Mutating a minibinder against an archaeal ASCH domain protein

The surface this binder covers is mostly loops, with charged and polar groups in one region and aromatic rings and prolines alongside. It belongs to an ASCH domain-containing protein from a Nitrososphaeraceae archaeon. The 70-residue binder meets it with an N-terminal loop and its first and third helices. All structures and outcomes here are computed, and none is measured.

Target: MLDSKIPVLSIREPYATLIIEGKNDIELRNWKPPVWIKDFYIHVPTIADLKMCKEYDITSNIPKTIIGKALVVGVKEYTNSKDFAEDYQRHHSKSFWKYNSGFILDNVEKVEPPIENILGKPFFFFL

Starting binder: HDPFDEGEFDDAARIAQRLQLKMAENPGEQDPEELLRVAKKDRGFAQYVRAYARYLGDADLLARVERILA

Backbone model:
């Protein structure tokens, strides 16, 4: 059952699935997370990175669905392409200048059953 | 991997997102009346303001936003 005090974050596939499967522990954004938000639900939005889904052989979860929960345990700011590329196995992105903030994640849990029919919103949002 | 980094939003979502970014960058510097005005129209944003007020220790803002959420 969802905790109404925990916000939601929409994350494109395949990256939402990669987090759930423990293959990513850094989520990339071009904005910093608020320091007062720690736990969040992982939401699969309608928009996906289909090219990368094919590249990583990831079958997308049902869109508009909360599939998991994670904890932000740190923030890594990328200031050069070398440091970004060294973390490739943690975020699976080659788009250095698009994303300069990495949310370091821990305590990833599946939400079972997944919660469907949730429209995504920008930033961290509450239901 | 932001699904909204290339998308457009309705006007209400843009207002809320802009305020959320300002609150994250400069906590405690926002006009509480503006926050509450938007919170009255957007319950999700009101919940965000509640978490923010708790973080700041701003009892007046917290009480006012909790009244909106009640």
């Amino acid at each position: 059952m969802l905790d109404s005090k925990i916000p939601v974050l929409s994350i494109r596939e395949p990256y939402a699935t990669l987090i759930i499967e423990g293959k990513n522990d850094i989520e990339l954004r071009n904005w910093k997370p608020p320091v007062w938000i720690k736990d969040f639900y992982i939401h699969v939005p309608t928009i996906a990175d289909l090219k990368m889904c094919k590249e990583y052989d990831i079958t997308s979860n049902i869109p508009k669905t909360i599939i998991g929960k994670a904890l932000v345990v740190g923030v890594k700011e990328y200031t050069n392409s070398k440091d970004f590329a060294e973390d490739y196995q943690r975020h699976h992105s080659k788009s250095f200048w698009k994303y300069n903030s990495g949310f370091i994640l821990d305590n990833v849990e599946k939400v079972e059953p997944p919660i469907e029919n949730i429209l995504g919103k920008p930033f961290f949002f509450f239901l | 991997h932001d699904p909204f980094d290339e998308g457009e939003f309705d006007d209400a979502a843009r207002i809320a997102q802009r305020l959320q970014l300002k609150m994250a960058e400069n906590p405690g510097e926002q006009d509480p009346e503006e926050l509450l005005r938007v919170a009255k129209k957007d319950r999700g944003f009101a919940q965000y303001v509640r978490a923010y007020a708790r973080y700041l220790g701003d009892a007046d803002l917290l009480a006012r936003v909790e009244r909106i959420l009640a």

Each mutation is made in the binder and judged against the working design, the best so far.

1. The binder's loop residue Phe4 lies against the target's Gly120, Lys121 and Pro122. How does a mutant with leucine in place of Phe4 fare? About equally, by prediction, so the working design stands. Leucine leaves that stretch and only grazes target Ile47, suggesting that the ring's contacts are dispensable.

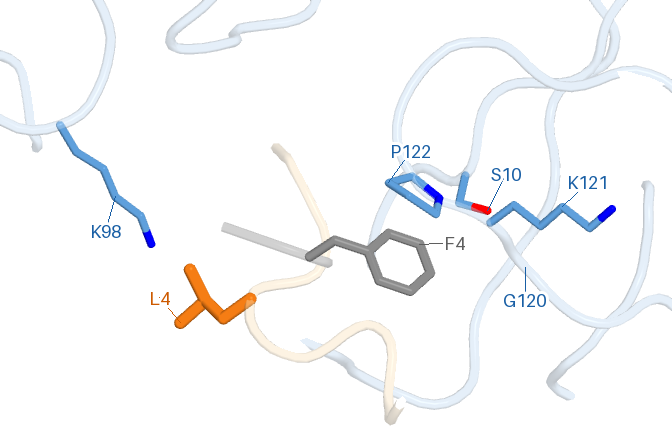
Leucine in place of Phe4 near target Gly120, Lys121 and Pro122, with the old side chain gray, the new orange and target residues blue. These views use one predicted model apiece and draw its polar contacts as dashes; the text follows the consensus of the predictions, so the two can differ.

2. Tyr52, in the third helix, leans on the target's Trp36. Is histidine in place of Tyr52 beneficial? No, it is predicted to be inconsequential, and tyrosine stays. The smaller ring hardly reaches Trp36, but the binder's Ala51 now meets that tryptophan, perhaps compensating.

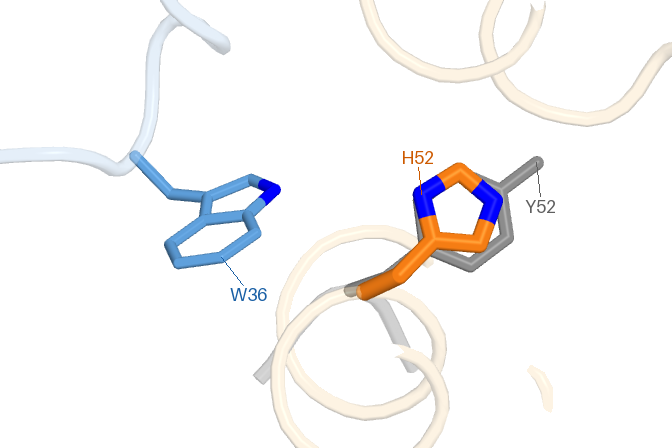
Histidine in place of Tyr52, beside target Trp36.

3. Glu6, in the opening loop, forms a salt bridge with target Lys98. Would aspartate in place of Glu6 be a gain or a loss? Neither, as modelled, and it is set aside. The shorter acid loses the bridge and just brushes target Arg12, so that charge pair seems to contribute little.

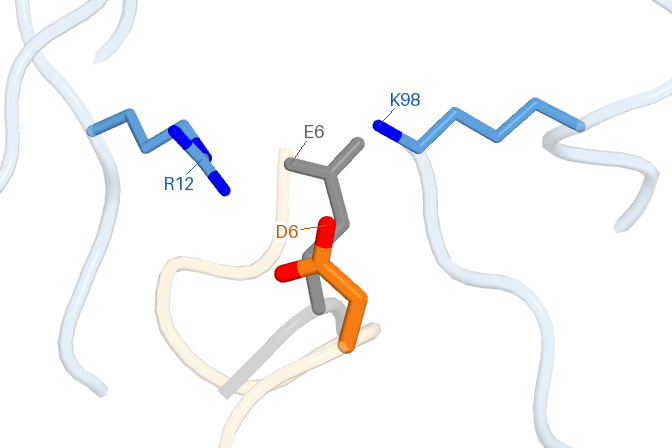
Aspartate in place of Glu6, with target Arg12 and Lys98.

4. Glu25, in the first helix, has no steady contact with the target. If we skip isoleucine in place of Glu25, do we miss a better binder? No, predicted binding declines sharply, and glutamate stays. The mutant finds no reliable placement on the target. Contacts do not explain this, though replacing a charge with a greasy, branched side chain may unsettle the helix.

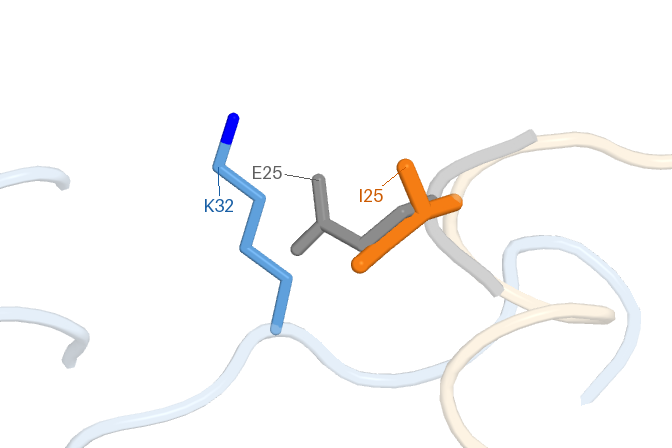
Isoleucine in place of Glu25, near target Lys32.

5. Pro27, in the loop after the first helix, rests on target Trp36. What does aspartate in place of Pro27 do to affinity? It greatly reduces predicted affinity, so proline remains. Again, the computed docking is too uncertain to read. Proline may hold the loop in shape, and an acid is a poor partner for a tryptophan's face.

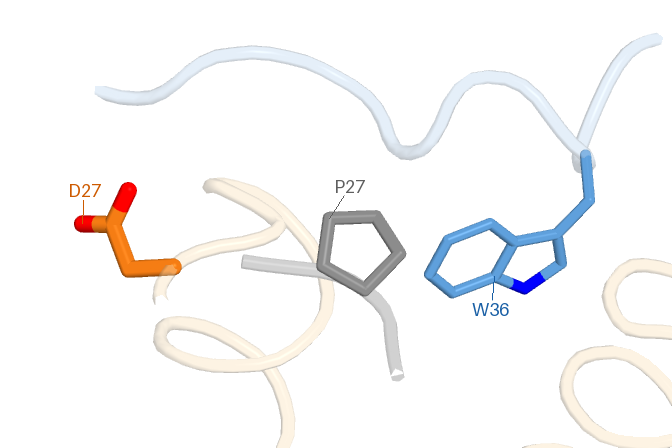
Aspartate in place of Pro27 near target Trp36, with the mutant overlaid on the earlier pose.

6. The binder's His1 hydrogen-bonds with the target's Arg12, Glu27, Leu28 and His91, largely through backbone atoms, and nestles by Tyr15, Ser93 and Tyr99. Is phenylalanine in place of His1 harmful or helpful? Neither, the prediction suggests, and histidine is retained. Phenylalanine only skims target Arg12, Leu28, Arg29, Asn30 and Tyr99, and binder Asp2 and Asp5 lose their links to Arg12. An elaborate network can apparently matter less than it appears to.

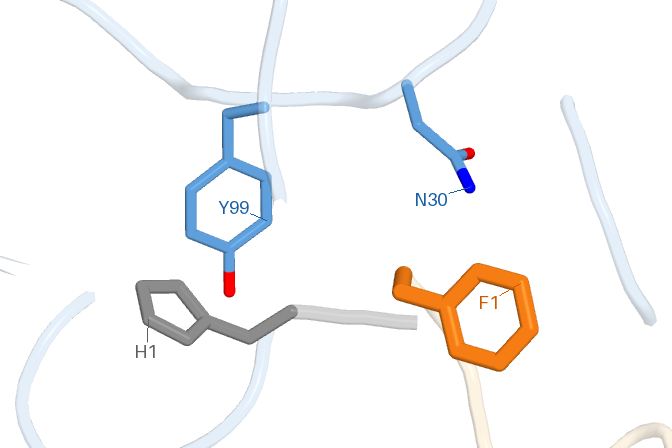
Phenylalanine in place of His1 near target Asn30 and Tyr99, with the old binder overlaid on the new pose.

7. Gln47, in the third helix, touches target Phe126 and hydrogen-bonds to the backbone of Leu127. How does a mutant with arginine in place of Gln47 fare? Better, by prediction, and it becomes the working design. Arginine gives up the hydrogen bond but lies along both residues, while binder Ala51 also reaches Phe126. Its long side chain probably covers this hydrophobic end of the target more fully.

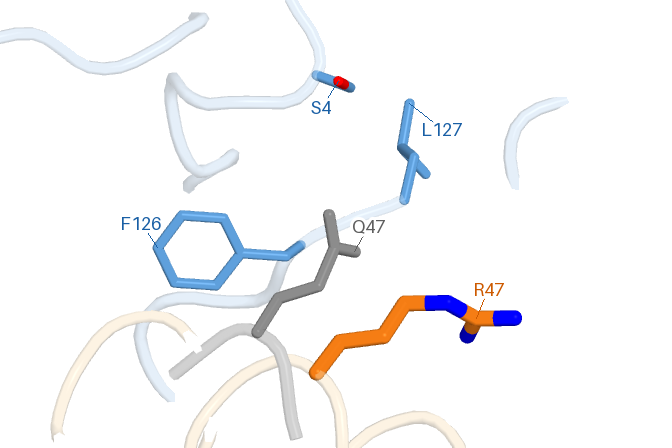
Arginine in place of Gln47, with target Ser4, Phe126 and Leu127.

8. Gln20, in the first helix, contacts target Phe123 and hydrogen-bonds to the backbone of Phe124. Is phenylalanine in place of Gln20 beneficial? Yes, it is predicted to be, and it joins Arg47 in the working design. The new ring sits against Phe123 without the hydrogen bond. On this aromatic patch, burying nonpolar surface seems worth more than that polar link.

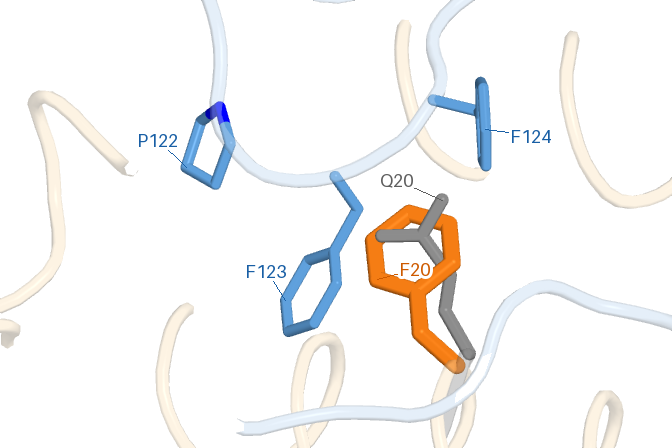
Phenylalanine in place of Gln20, with target Pro122, Phe123 and Phe124.

9. Gln17, a turn earlier in that helix, now touches target Phe123. Would glycine in place of Gln17 be a gain or a loss? A predicted gain, and it is carried forward. Glycine scarcely meets Phe123, while binder Arg47 recovers a contact with target Leu127 that lapsed in the previous step. Glycine usually destabilizes helices, but removing the side chain may let nearby Phe20 settle more closely.

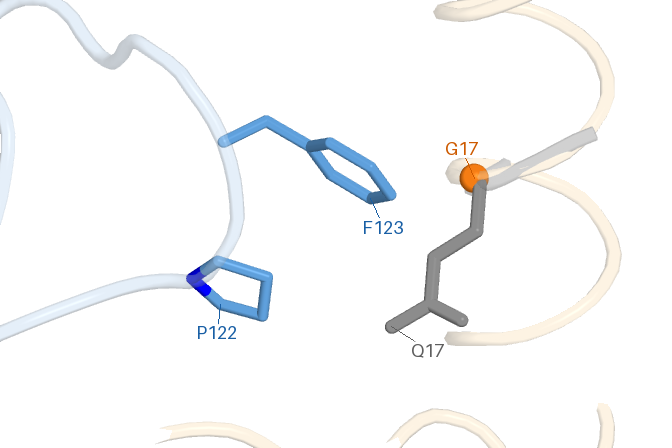
Glycine in place of Gln17, with target Pro122 and Phe123.

10. The binder's loop residue Pro3 fits against target Ser10, Arg12 and Pro45. If we skip valine in place of Pro3, do we miss a better binder? No, predicted binding falls steeply, and proline stays. Valine exchanges Ser10 for target Ile47, while binder Phe4 and Phe9 lose contact with target Gly120 and Pro122, respectively. Proline's rigid ring may position the whole loop.

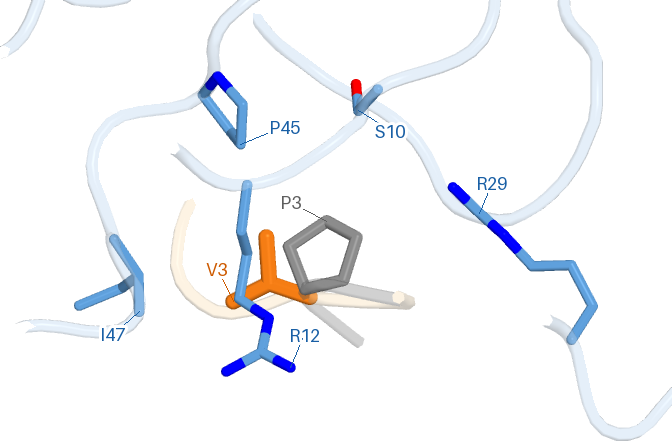
Valine in place of Pro3, with target Ser10, Arg12, Arg29, Pro45 and Ile47.

11. Tyr48, in the third helix, touches target Trp36 and Phe126. What does methionine in place of Tyr48 do to affinity? It reduces predicted affinity, so tyrosine remains. Methionine keeps both partners and adds target Ile37 and Phe124, but binder Ala51 loses Trp36. A flat, stiff ring probably suits these aromatics better than a flexible chain, despite the chain's wider reach.

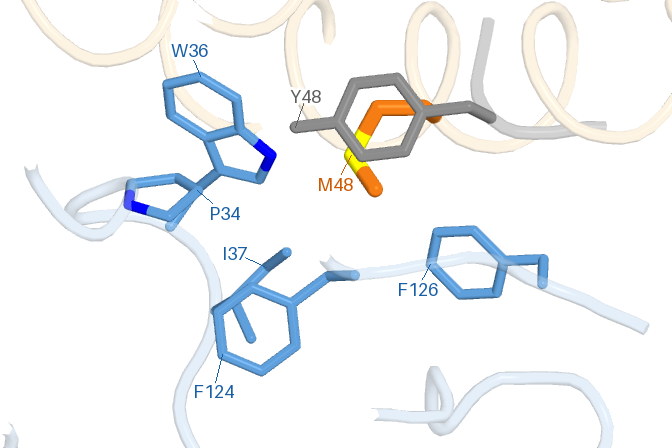
Methionine in place of Tyr48, with target Pro34, Trp36, Ile37, Phe124 and Phe126.

12. In the current working design, Glu6 only grazes target Phe123. Is leucine in place of Glu6 harmful or helpful? Neither, as computed, and the working design is unchanged. Leucine does settle against Phe123, but since aspartate also made little difference, this loop position seems tolerant.

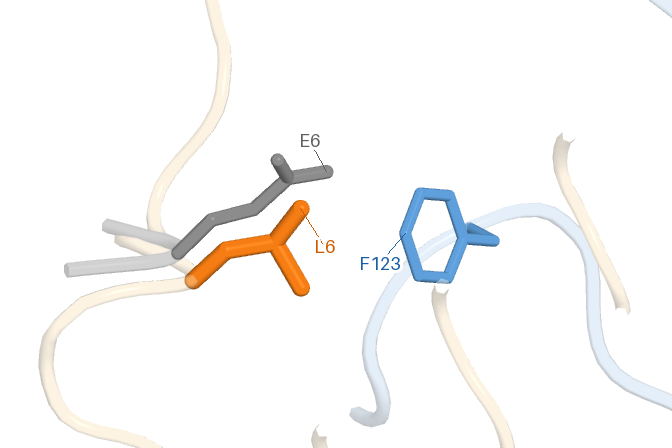
Leucine in place of Glu6, beside target Phe123.

13. Ala16, in the first helix, makes no lasting contact with the target. How does a mutant with serine in place of Ala16 fare? Worse, by prediction, so alanine is kept. Serine makes no lasting contact either, and binder Asp5 even gains salt bridges to target Arg12 and Lys98. The interface offers no explanation, though serine's weaker preference for helices might.

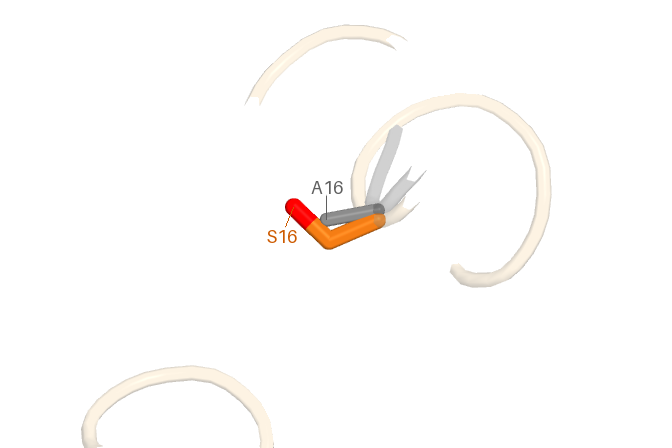
Serine in place of Ala16, with no target residue close enough to draw.

14. Ala24, also in the first helix, sits against target Pro34. Is valine in place of Ala24 beneficial? No, it is predicted to be strongly detrimental and is discarded. Valine touches Pro34 and also target Lys32, while binder Phe20 loses a contact with target Phe124. The branched side chain may wedge the helix away from a close fit.

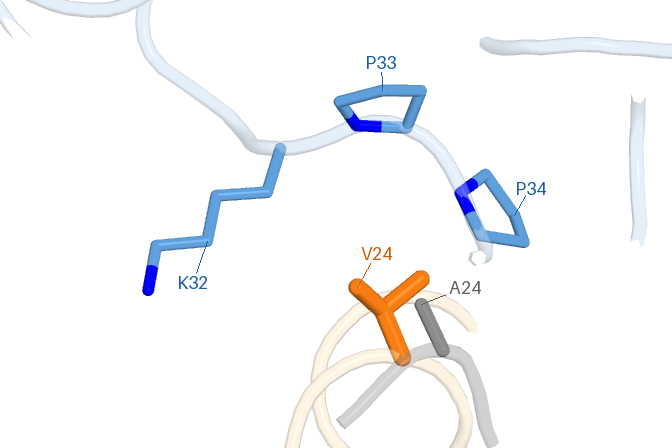
Valine in place of Ala24, with target Lys32, Pro33 and Pro34.

15. Leu21, on the same helical face, rests against target Trp31. Would methionine in place of Leu21 be a gain or a loss? A large predicted loss, so leucine stays. Methionine abandons Trp31 for target Phe123. Both side chains are hydrophobic, so leucine's shape against the tryptophan is probably what matters.

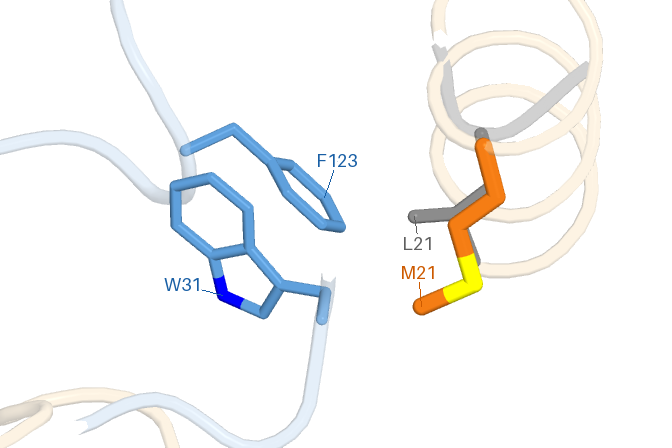
Methionine in place of Leu21, with target Trp31 and Phe123.

16. Pro3 still meets target Ser10, Arg12 and Pro45. If we skip alanine in place of Pro3, do we miss a better binder? No, predicted binding declines, though less than with valine, and proline is retained. Alanine keeps Ser10 and Pro45 but loses Arg12, and binder His1 loses hydrogen bonds to target Arg12 and His91. Both replacements disturb neighboring residues, consistent with proline bracing the loop.

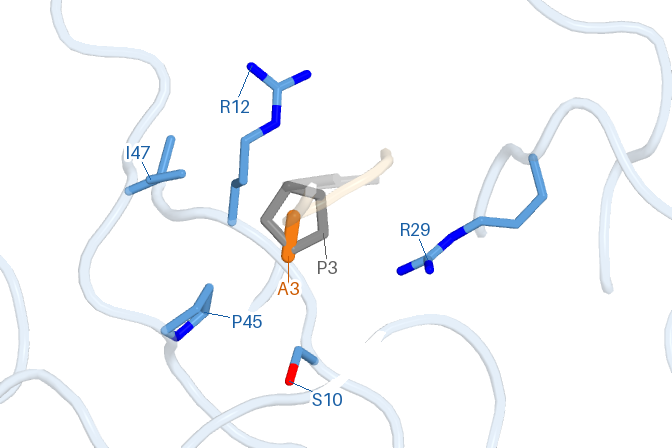
Alanine in place of Pro3, with target Ser10, Arg12, Arg29, Pro45 and Ile47.

The best design overall carries Gly17, Phe20 and Arg47. It is predicted to bind far better than the starting binder, with a confidently modelled interface.

Final binder: HDPFDEGEFDDAARIAGRLFLKMAENPGEQDPEELLRVAKKDRGFARYVRAYARYLGDADLLARVERILA

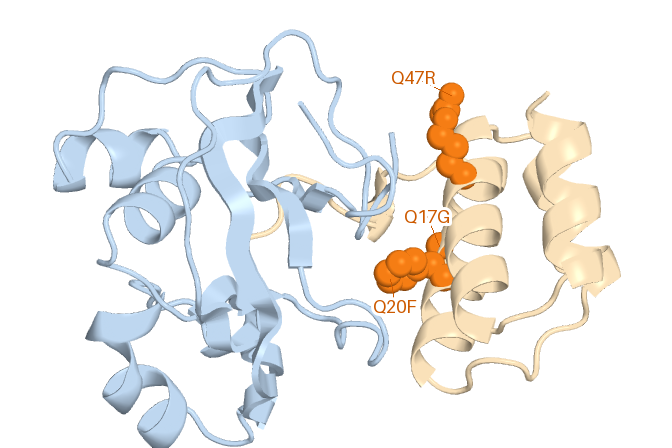
The final complex, with the target pale blue, the binder pale orange and the side chains that differ from the start as orange spheres.

What, then, does this target want? The predictions favor closely fitted nonpolar contact with its aromatic surface. In the binder's first helix, that means phenylalanine at 20, which ultimately meets target Trp31, Pro34, Phe123 and Phe124, with glycine nearby at 17, leucine at 21 against Trp31, and a small alanine at 24 against Pro34. In the third helix, they favor a long arginine at 47 along target Phe126 and Leu127, and an aromatic ring at 48 touching Trp36 and Phe126.

They also favor keeping the binder's Pro3, Pro27, Ala16 and Glu25, probably in part for its own shape, while positions 1, 4, 6 and 52 tolerate the changes tried. The modelled hazards are replacing those prolines, putting branched side chains at 24 or 25, and substituting flexible methionine at 21 or 48.